The target is a DUF6883 domain-containing protein from Oscillatoriales, and the sequence here may be just one domain of it.

Target sequence: MSEVLKDDKSQFLARGGYDLENWQQLDRDLRVQILSLEAEPMTNTKYGQKYMIRGSLTGPNGRTLQVKTVWIVTPSETRFVTLVPD

Starting binder, a helical minibinder of 92 residues: QNEIDKLYSSSGSFDLIMNAYQVLRSDGYSDDQARKIIREKFLSKDKKVKKLVSKKAKEFAKLLKEGKGDSYKDTKKFMYSLIDEVDKILNQ

Backbone model:
């Protein structure tokens, strides 16, 4: 039985079927489902432009979560920073 | 400003782990190597390590709130410091 974390974010993600054992699935799902959506520019930093992207994330159990995600875009990559419930 | 604070105020092992994976991959570890490090050190079942990782997840949230998570160098330093602490616990 996988251990469910007790913070709000982990309990939220568990509702979509995510846990720490399938964390890579979350990364893949965010990149497939969220990165294609309209991005809202945030603070431009010397390390890259930050974007906030809001959207619906469908998890491995078929349930849909409303998320806000933060990314940093550089010439070589798009880096995940954080995810919170929307 | 309060919405930005709320965006970064919640701690979570997912943020820590996903950022650690990205650091390891950018630093040259293969997918298999990075996943092994995550599994063995960040997701260790050792009770002391689990407690440390939980504490570090909260500290990482503060680092993100301070804008230091934008820096690959600062994030890399944080992640390798955590790995070193885990190694000390597991090696006694």
């Amino acid at each position: 039985m996988s251990e469910v974390l007790k913070d709000d974010k982990s309990q939220f993600l568990a509702r979509g079927g995510y846990d720490l054992e399938n964390w890579q699935q979350l990364d893949r799902d965010l990149r497939v489902q969220i990165l294609s959506l309209e991005a809202e520019p945030m603070t431009n930093t010397k390390y890259g432009q930050k974007y906030m992207i809001r959207g619906s994330l469908t998890g491995p159990n078929g349930r849909t979560l409303q998320v806000k995600t933060v990314w940093i875009v550089t010439p070589s990559e798009t880096r995940f920073v954080t995810l919170v419930p929307d | 400003q309060n919405e930005i604070d709320k965006l970064y105020s919640s701690s979570g092992s997912f943020d820590l782990i996903m950022n650690a994976y990205q650091v390891l991959r950018s630093d040259g570890y293969s997918d298999d190597q990075a996943r092994k490090i995550i599994r063995e050190k960040f997701l260790s079942k050792d009770k002391k390590v689990k407690k440390l990782v939980s504490k570090k997840a909260k500290e990482f949230a503060k680092l993100l709130k301070e804008g230091k998570g934008d820096s690959y160098k600062d994030t890399k330093k944080f992640m390798y410091s955590l790995i070193d602490e885990v190694d000390k616990i597991l090696n006694q």

The site spans helices, strands and loops. The target's helices present hydrophobic L13, W23 and L26 alongside charged K9, D27 and R31, while its strands contribute M42, K50 and the stretch from E77 to V84. Every structure and binding outcome below is an in silico prediction, with nothing measured.

Each trial mutates the binder and is compared with the baseline, the best design so far.

## Trial 1: Y8F, Y21M, G69N

Does this variant bind more strongly or more weakly?

Prediction: Neither; about equal. In helix 1, F8 stays against target T82 but lacks the hydroxyl that bonded to target K50. In helix 2, M21 covers target W23 as tyrosine did. Loop residue 69 loses its backbone hydrogen bond to target R79. Both bonds look dispensable here, and the baseline stays.

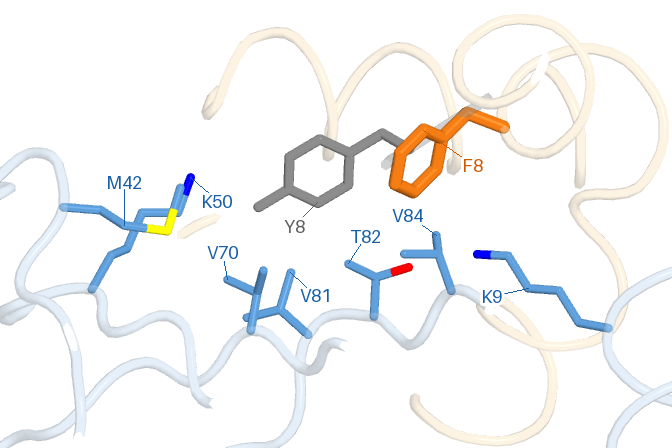
Y8F near target K50 and T82, with the old side chain gray, the new one orange and target residues blue. Here and below, any dashes link polar atoms that lie close in one sampled model; the text counts only contacts that most of the models share.

## Trial 2: F14L, Q22N, L43I

Do these mutations leave binding intact?

Prediction: No, they impair it. In helix 2, leucine keeps F14's contacts with target L13, L20, W23 and L26 but misses S10, Y18 and D19. The shorter N22 loses hydrogen bonds to target R31 and the F80 backbone. Loop residue 43 still meets target L20. Lost reach at 14 or 22 is a plausible cause.

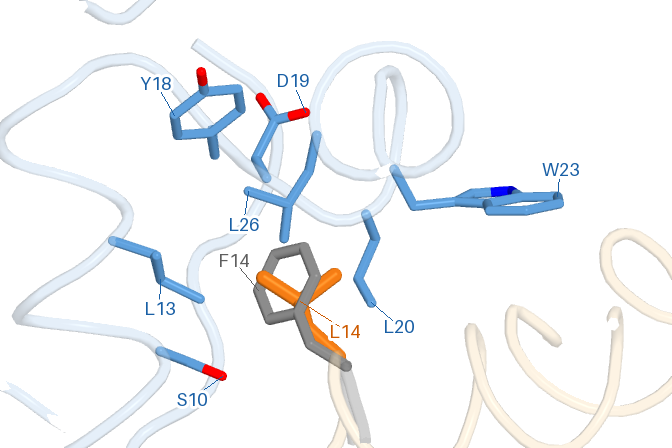
F14L among target L13, Y18, L20, W23 and L26.

## Trial 3: Y21H, D31S, R35Y

Is this a gain-of-affinity combination?

Prediction: No, it reduces affinity. Binder D31 and R35, in helix 3, both hydrogen-bond to target Q24, and neither replacement does. Y35 rests against target W23 and Q24, and H21 stays on W23, but ring contacts apparently do not make up for the lost bonds.

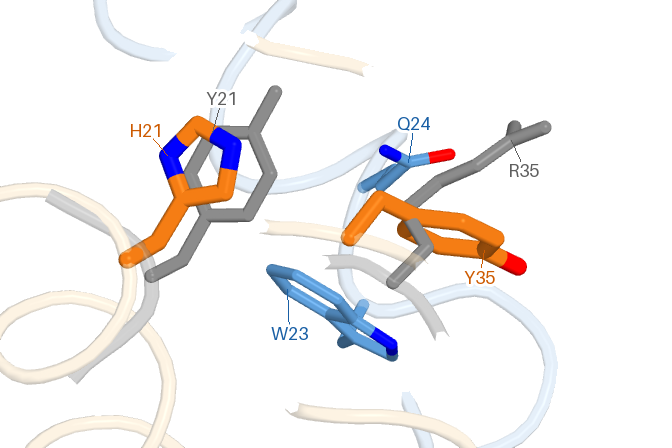
R35Y and Y21H beside target W23 and Q24.

## Trial 4: D15H, Q22S, D31Q

Should this variant keep, gain or lose binding?

Prediction: Likely to lose a great deal. H15, in helix 2, keeps a hydrogen bond to target T82 but gives up aspartate's salt bridge with target K9. S22 loses the bonds to target R31 and F80, and Q31 leaves target Q24. The binder shifts position, perhaps because several polar anchors go at once.

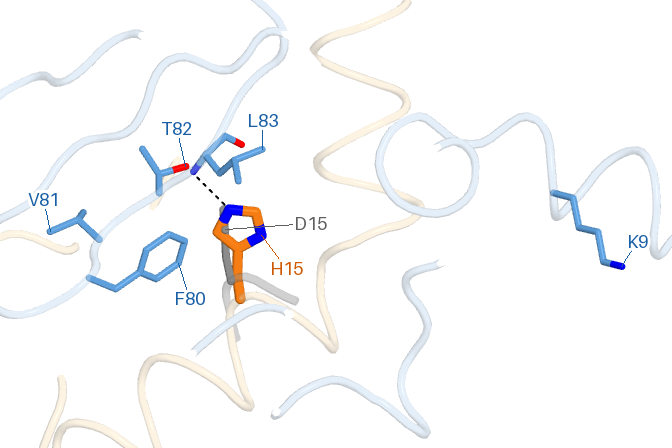
D15H near target K9, F80, T82 and L83.

## Trial 5: F14M, D15M, S71K

Are these mutations harmful or helpful?

Prediction: Harmful, apparently. M14 retains much of the ring's hydrophobic contact but misses target S10 and Y18. M15 lies against target F80, T82 and L83, with no salt bridge to K9 or hydrogen bond to T82. Loop residue 71 still touches target Y47. Greasy contact seems a poor trade for aspartate's polar bonds.

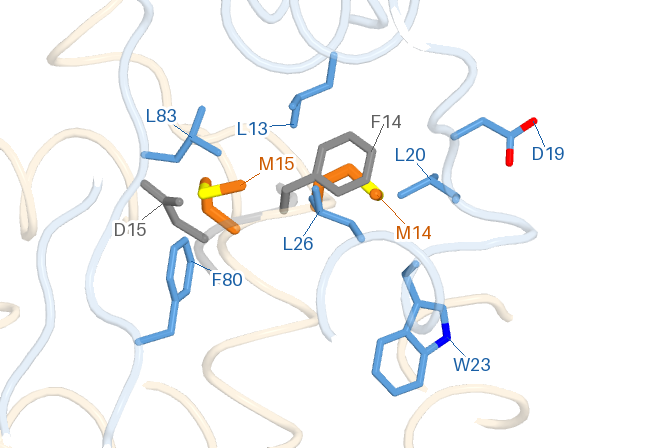
F14M and D15M among target L13, L20, W23, F80 and L83.

## Trial 6: G12A, M18S, S71E

Is binding stronger or weaker with these changes?

Prediction: Weaker. In helix 2, M18 spans target L26, D27 and F80, whereas serine reaches only F80, probably leaving a hydrophobic patch underfilled. In the loops, E71 only grazes target Y47, and A12 finds no lasting partner.

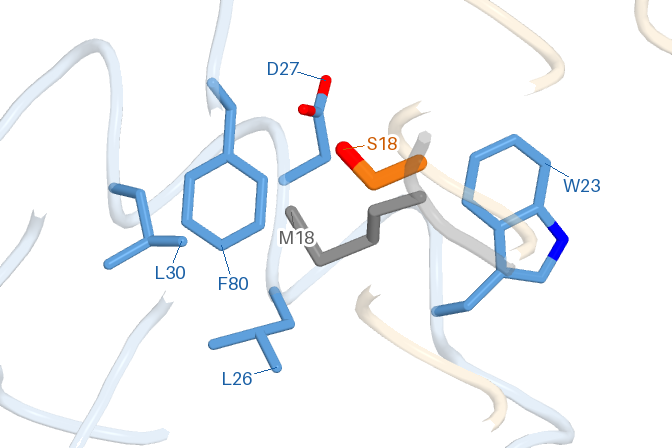
M18S near target L26, D27 and F80.

## Trial 7: S13P, M18L, K50Q

Does binding survive these mutations?

Prediction: Yes, and it improves. P13 keeps the contact with target L20 and adds L5; proline often suits the start of a helix, where this one sits. L18 meets the same target residues as methionine with a less flexible side chain. Binder residue 50, in helix 4, has no stable contact before or after. No mutation can be credited alone, and all three enter the baseline.

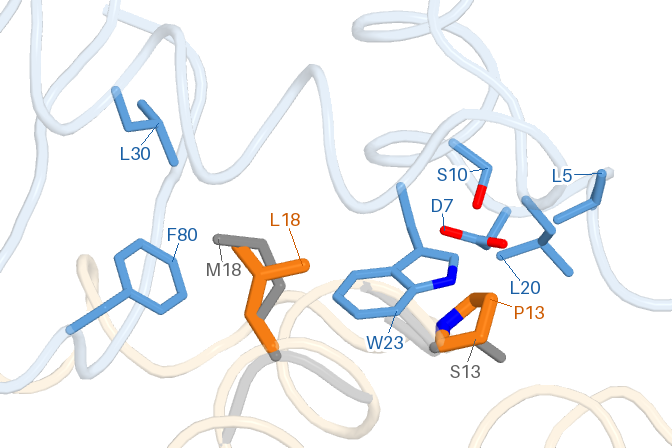
M18L and S13P with target L5, L20, W23 and F80.

## Trial 8: F14L, Y21V, S26Y

Does this set raise affinity?

Prediction: No, it reduces it sharply. L14 again misses target S10 and D19, while V21 offers target W23 a smaller surface. In helix 2, Y26 leans on target E77 and R79 but loses serine's hydrogen bond to E77. Binder R25 now pairs with target D27, yet also approaches positively charged R31. These costs may add up.

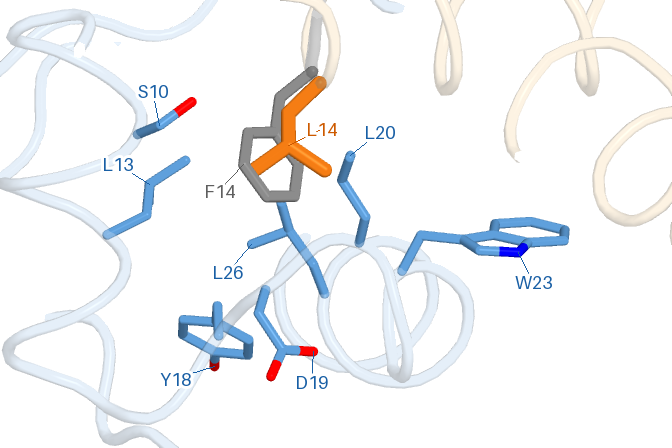
F14L within the target pocket of S10, L13, D19, L20 and L26.

## Trial 9: S10V, F14M, D15E

Is this variant expected to keep, gain or lose binding?

Prediction: Likely to lose it. Loop residue V10 adds a backbone hydrogen bond to target K9. E15 preserves the bonds to target K9 and T82 but loses the one to the L83 backbone. M14 gains target W23 and drops S10. Keeping the charge at 15 is not enough in this combination, so shape may matter at either position.

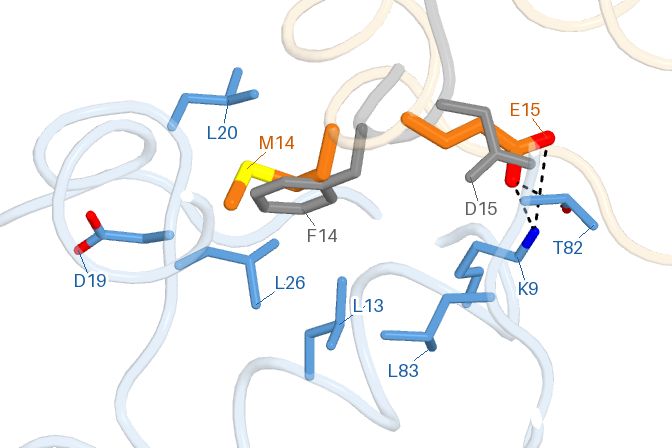
F14M and D15E near target K9, L13, L20, T82 and L83.

## Trial 10: L7F, S10D, D15Q

Do these changes help or harm?

Prediction: They appear to harm. In helix 1, F7 extends beyond target K68 to M52, V70, T82 and V84. However, D10 leaves target K9, and neutral Q15 loses both the K9 salt bridge and the L83 backbone bond. Those losses may outweigh the broader packing.

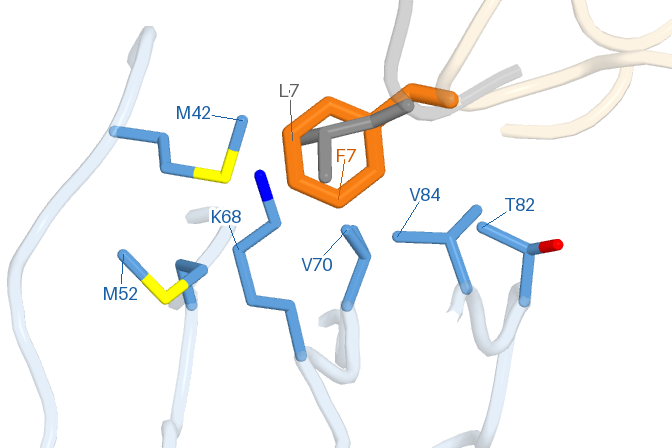
L7F against target M52, K68, V70, T82 and V84.

## Trial 11: L18R, Q50F, L64M

Stronger or weaker: how does this variant bind?

Prediction: Much weaker. R18 forms a salt bridge with target D27, but it brings a positive charge close to target R31 and into the hydrophobic patch at L26 and F80. That mismatch is the likeliest cause, since the helix 4 mutations add contacts: F50 with target E3 and L5, and M64 with target V81 and T82.

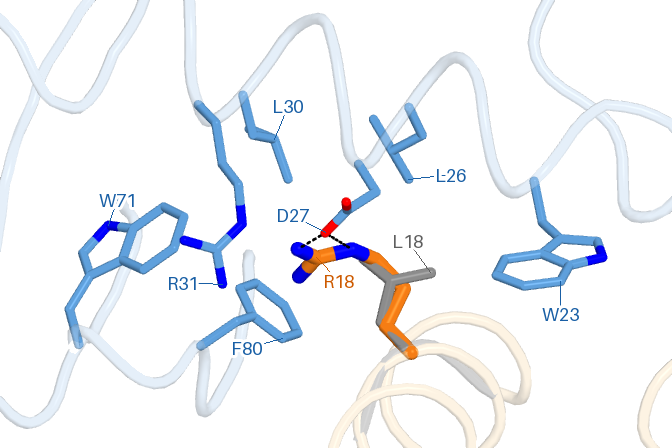
L18R among target L26, D27, R31 and F80.

## Trial 12: I4E, S11M, D46N

Is binding preserved with these mutations?

Prediction: Yes, and it improves. In helix 1, I4 only brushes target M42. Glutamate settles against it, hydrogen-bonds to target T43 and forms a salt bridge with target K50. Loop residue M11 reaches target T82, which serine did not, while loop residue 46 stays clear of the target. E4 and M11 are the plausible contributors, and all three mutations join the baseline.

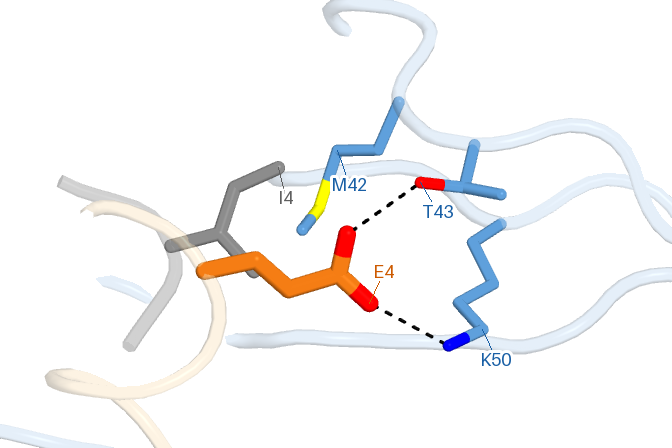
I4E beside target M42, T43 and K50.

## Trial 13: E4L, M11G, Q50K

Is there an affinity gain from this trio?

Prediction: No, affinity falls. L4 loses glutamate's contacts with target M42, T43 and K50, and G11 has no side chain to offer target T82. Binder K50 gains a salt bridge with target E3, apparently too little to compensate. This supports the reading of trial 12 without separating positions 4 and 11.

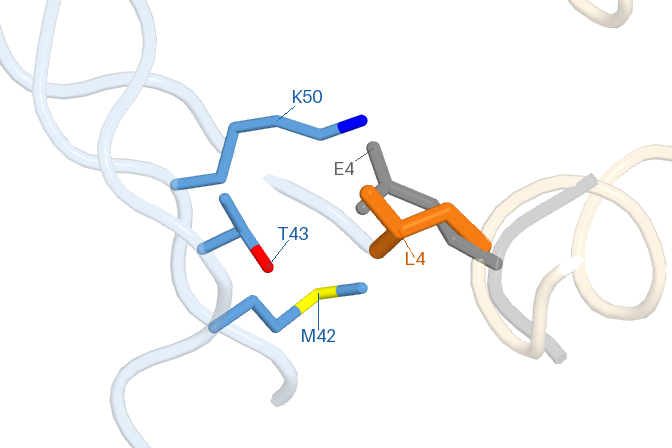
E4L near target M42, T43 and K50.

## Trial 14: L7D, P13V, D84S

Will this variant keep, gain or lose binding?

Prediction: Likely to lose it. D7 gives up leucine's light contact with the largely hydrophobic face around target M52, V70 and V84, and nearby binder E4 and Y8 lose hydrogen bonds. V13 touches target L20 instead of L5. Binder residue 84, in helix 5, stays out of contact. Aspartate may be unsettling helix 1.

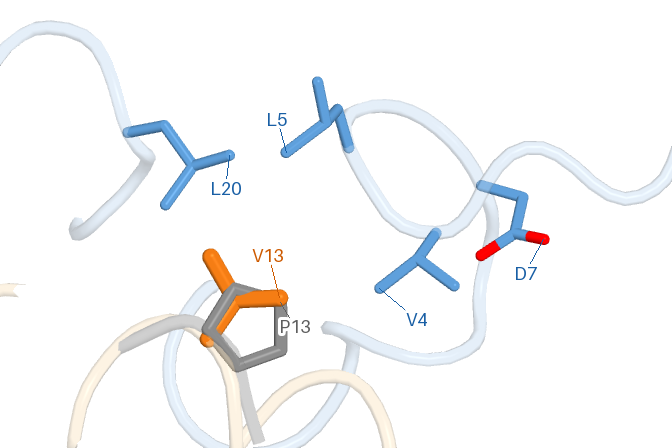
P13V near target L5 and L20.

## Trial 15: D15S, I38Y, D70T

Is this combination helpful or harmful?

Prediction: Very harmful, apparently. S15 hydrogen-bonds to target K9 and T82 but cannot form a salt bridge. Loop residue T70 keeps its backbone bond to target R79 and loses the bridge to target K50. In helix 3, Y38 adds target L20 to its W23 contact. Removing both acidic partners of the target's lysines probably explains much of the drop.

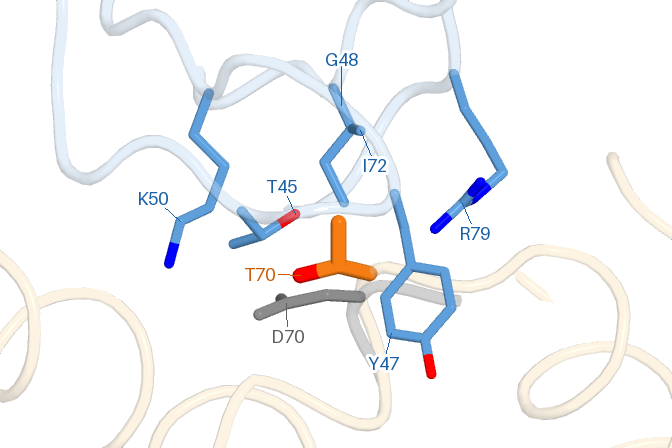
D70T among target T45, K50, I72 and R79.

## Trial 16: F14W, L43V, G69Y

Which describes this variant's binding, stronger or weaker?

Prediction: Weaker. W14 keeps phenylalanine's partners and adds target Y18 and W23, but binder L18 loses W23 and binder D31 loses its bond to target Q24. V43 stays on target L20, and Y69 loses the backbone bond to target R79. The larger ring may displace its neighbors, though the contacts do not settle the cause.

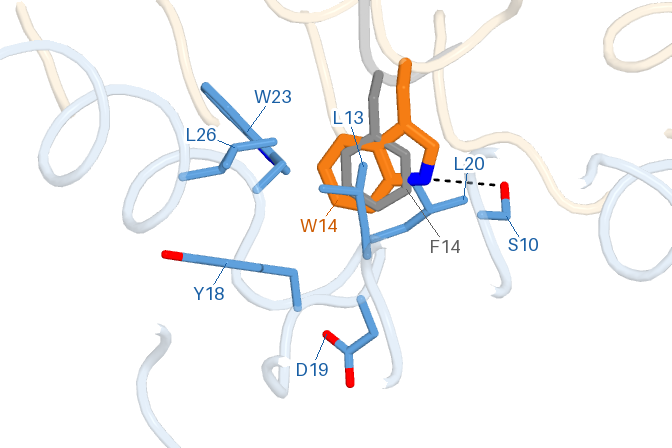
F14W among target L13, Y18, L20, W23 and L26.

## Trial 17: K6E, M11D, N19A

Does binding hold up under these mutations?

Prediction: No, it is badly impaired. D11 abandons target T82 and sits near target D7, another acid. In helix 2, A19 cannot make asparagine's hydrogen bond to the target V81 backbone, and binder D15 loses its bond to target L83. Binder residue 6, in helix 1, has no lasting contact either way. A loosened hold on this strand may be responsible.

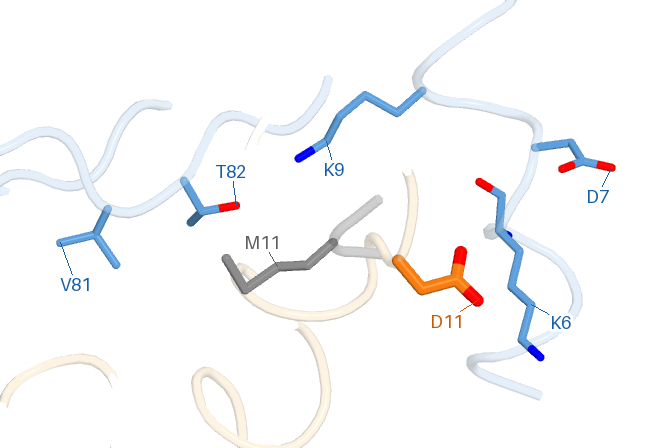
M11D near target D7, K9 and T82.

## Trial 18: S10E, D31T, Y72H

Do these substitutions increase affinity?

Prediction: No, it is about unchanged. E10 gains a backbone hydrogen bond to target K9, while T31 loses the bond to target Q24 and binder S26 loses its bond to target E77. In helix 5, residue 72 skims target E77 and R79 before and after. These edge contacts seem minor or offsetting, and the baseline stays.

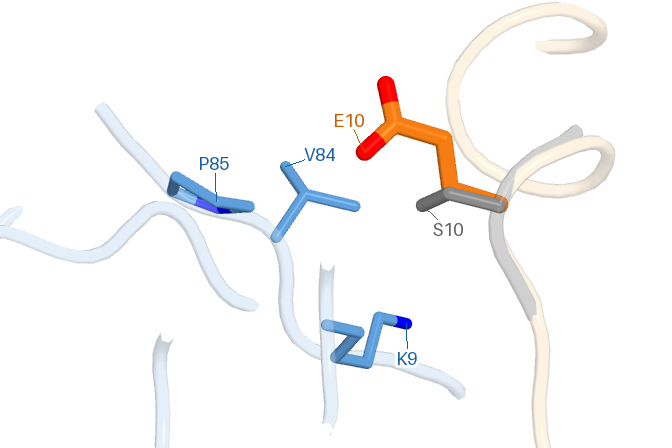
S10E near target K9 and V84.

## What this target wants

The best design comes from trial 12 and carries I4E, S11M, S13P, M18L, D46N and K50Q. Its interface is confidently modelled, and it is predicted to bind far better than the start.

Final sequence: QNEEDKLYSSMGPFDLILNAYQVLRSDGYSDDQARKIIREKFLSKNKKVQKLVSKKAKEFAKLLKEGKGDSYKDTKKFMYSLIDEVDKILNQ

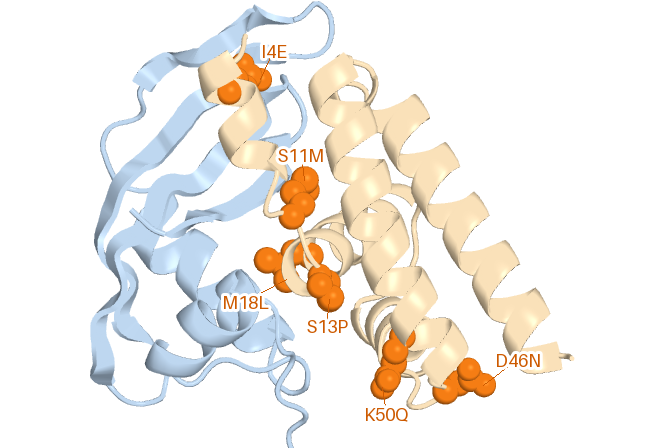
The final complex, with the target pale blue, the binder pale orange and side chains that differ from the start as orange spheres.

Because mutations always come in groups, single-position lessons are inferences. The predictions favor a hydrophobic center on binder helix 2: phenylalanine at 14 among target L13, L20 and L26, and leucine at 18 against target W23, L26 and F80. Proline at 13 and methionine at 11 extend the packing to target L5 and T82.

Around that center, they favor acids facing the target's lysines: binder D15 for K9, and binder E4 and D70 for K50. They also favor amides that reach the target's strand backbone, with binder N19 bonding to V81 and binder Q22 to F80.

The predictions argue against replacing F14 or D15 even conservatively, shortening Q22, putting serine or arginine at 18, or placing aspartate at 7 or 11. Extra contacts alone are a poor guide, as the variants carrying F7, W14 and R18 all add some and are all predicted to bind less well.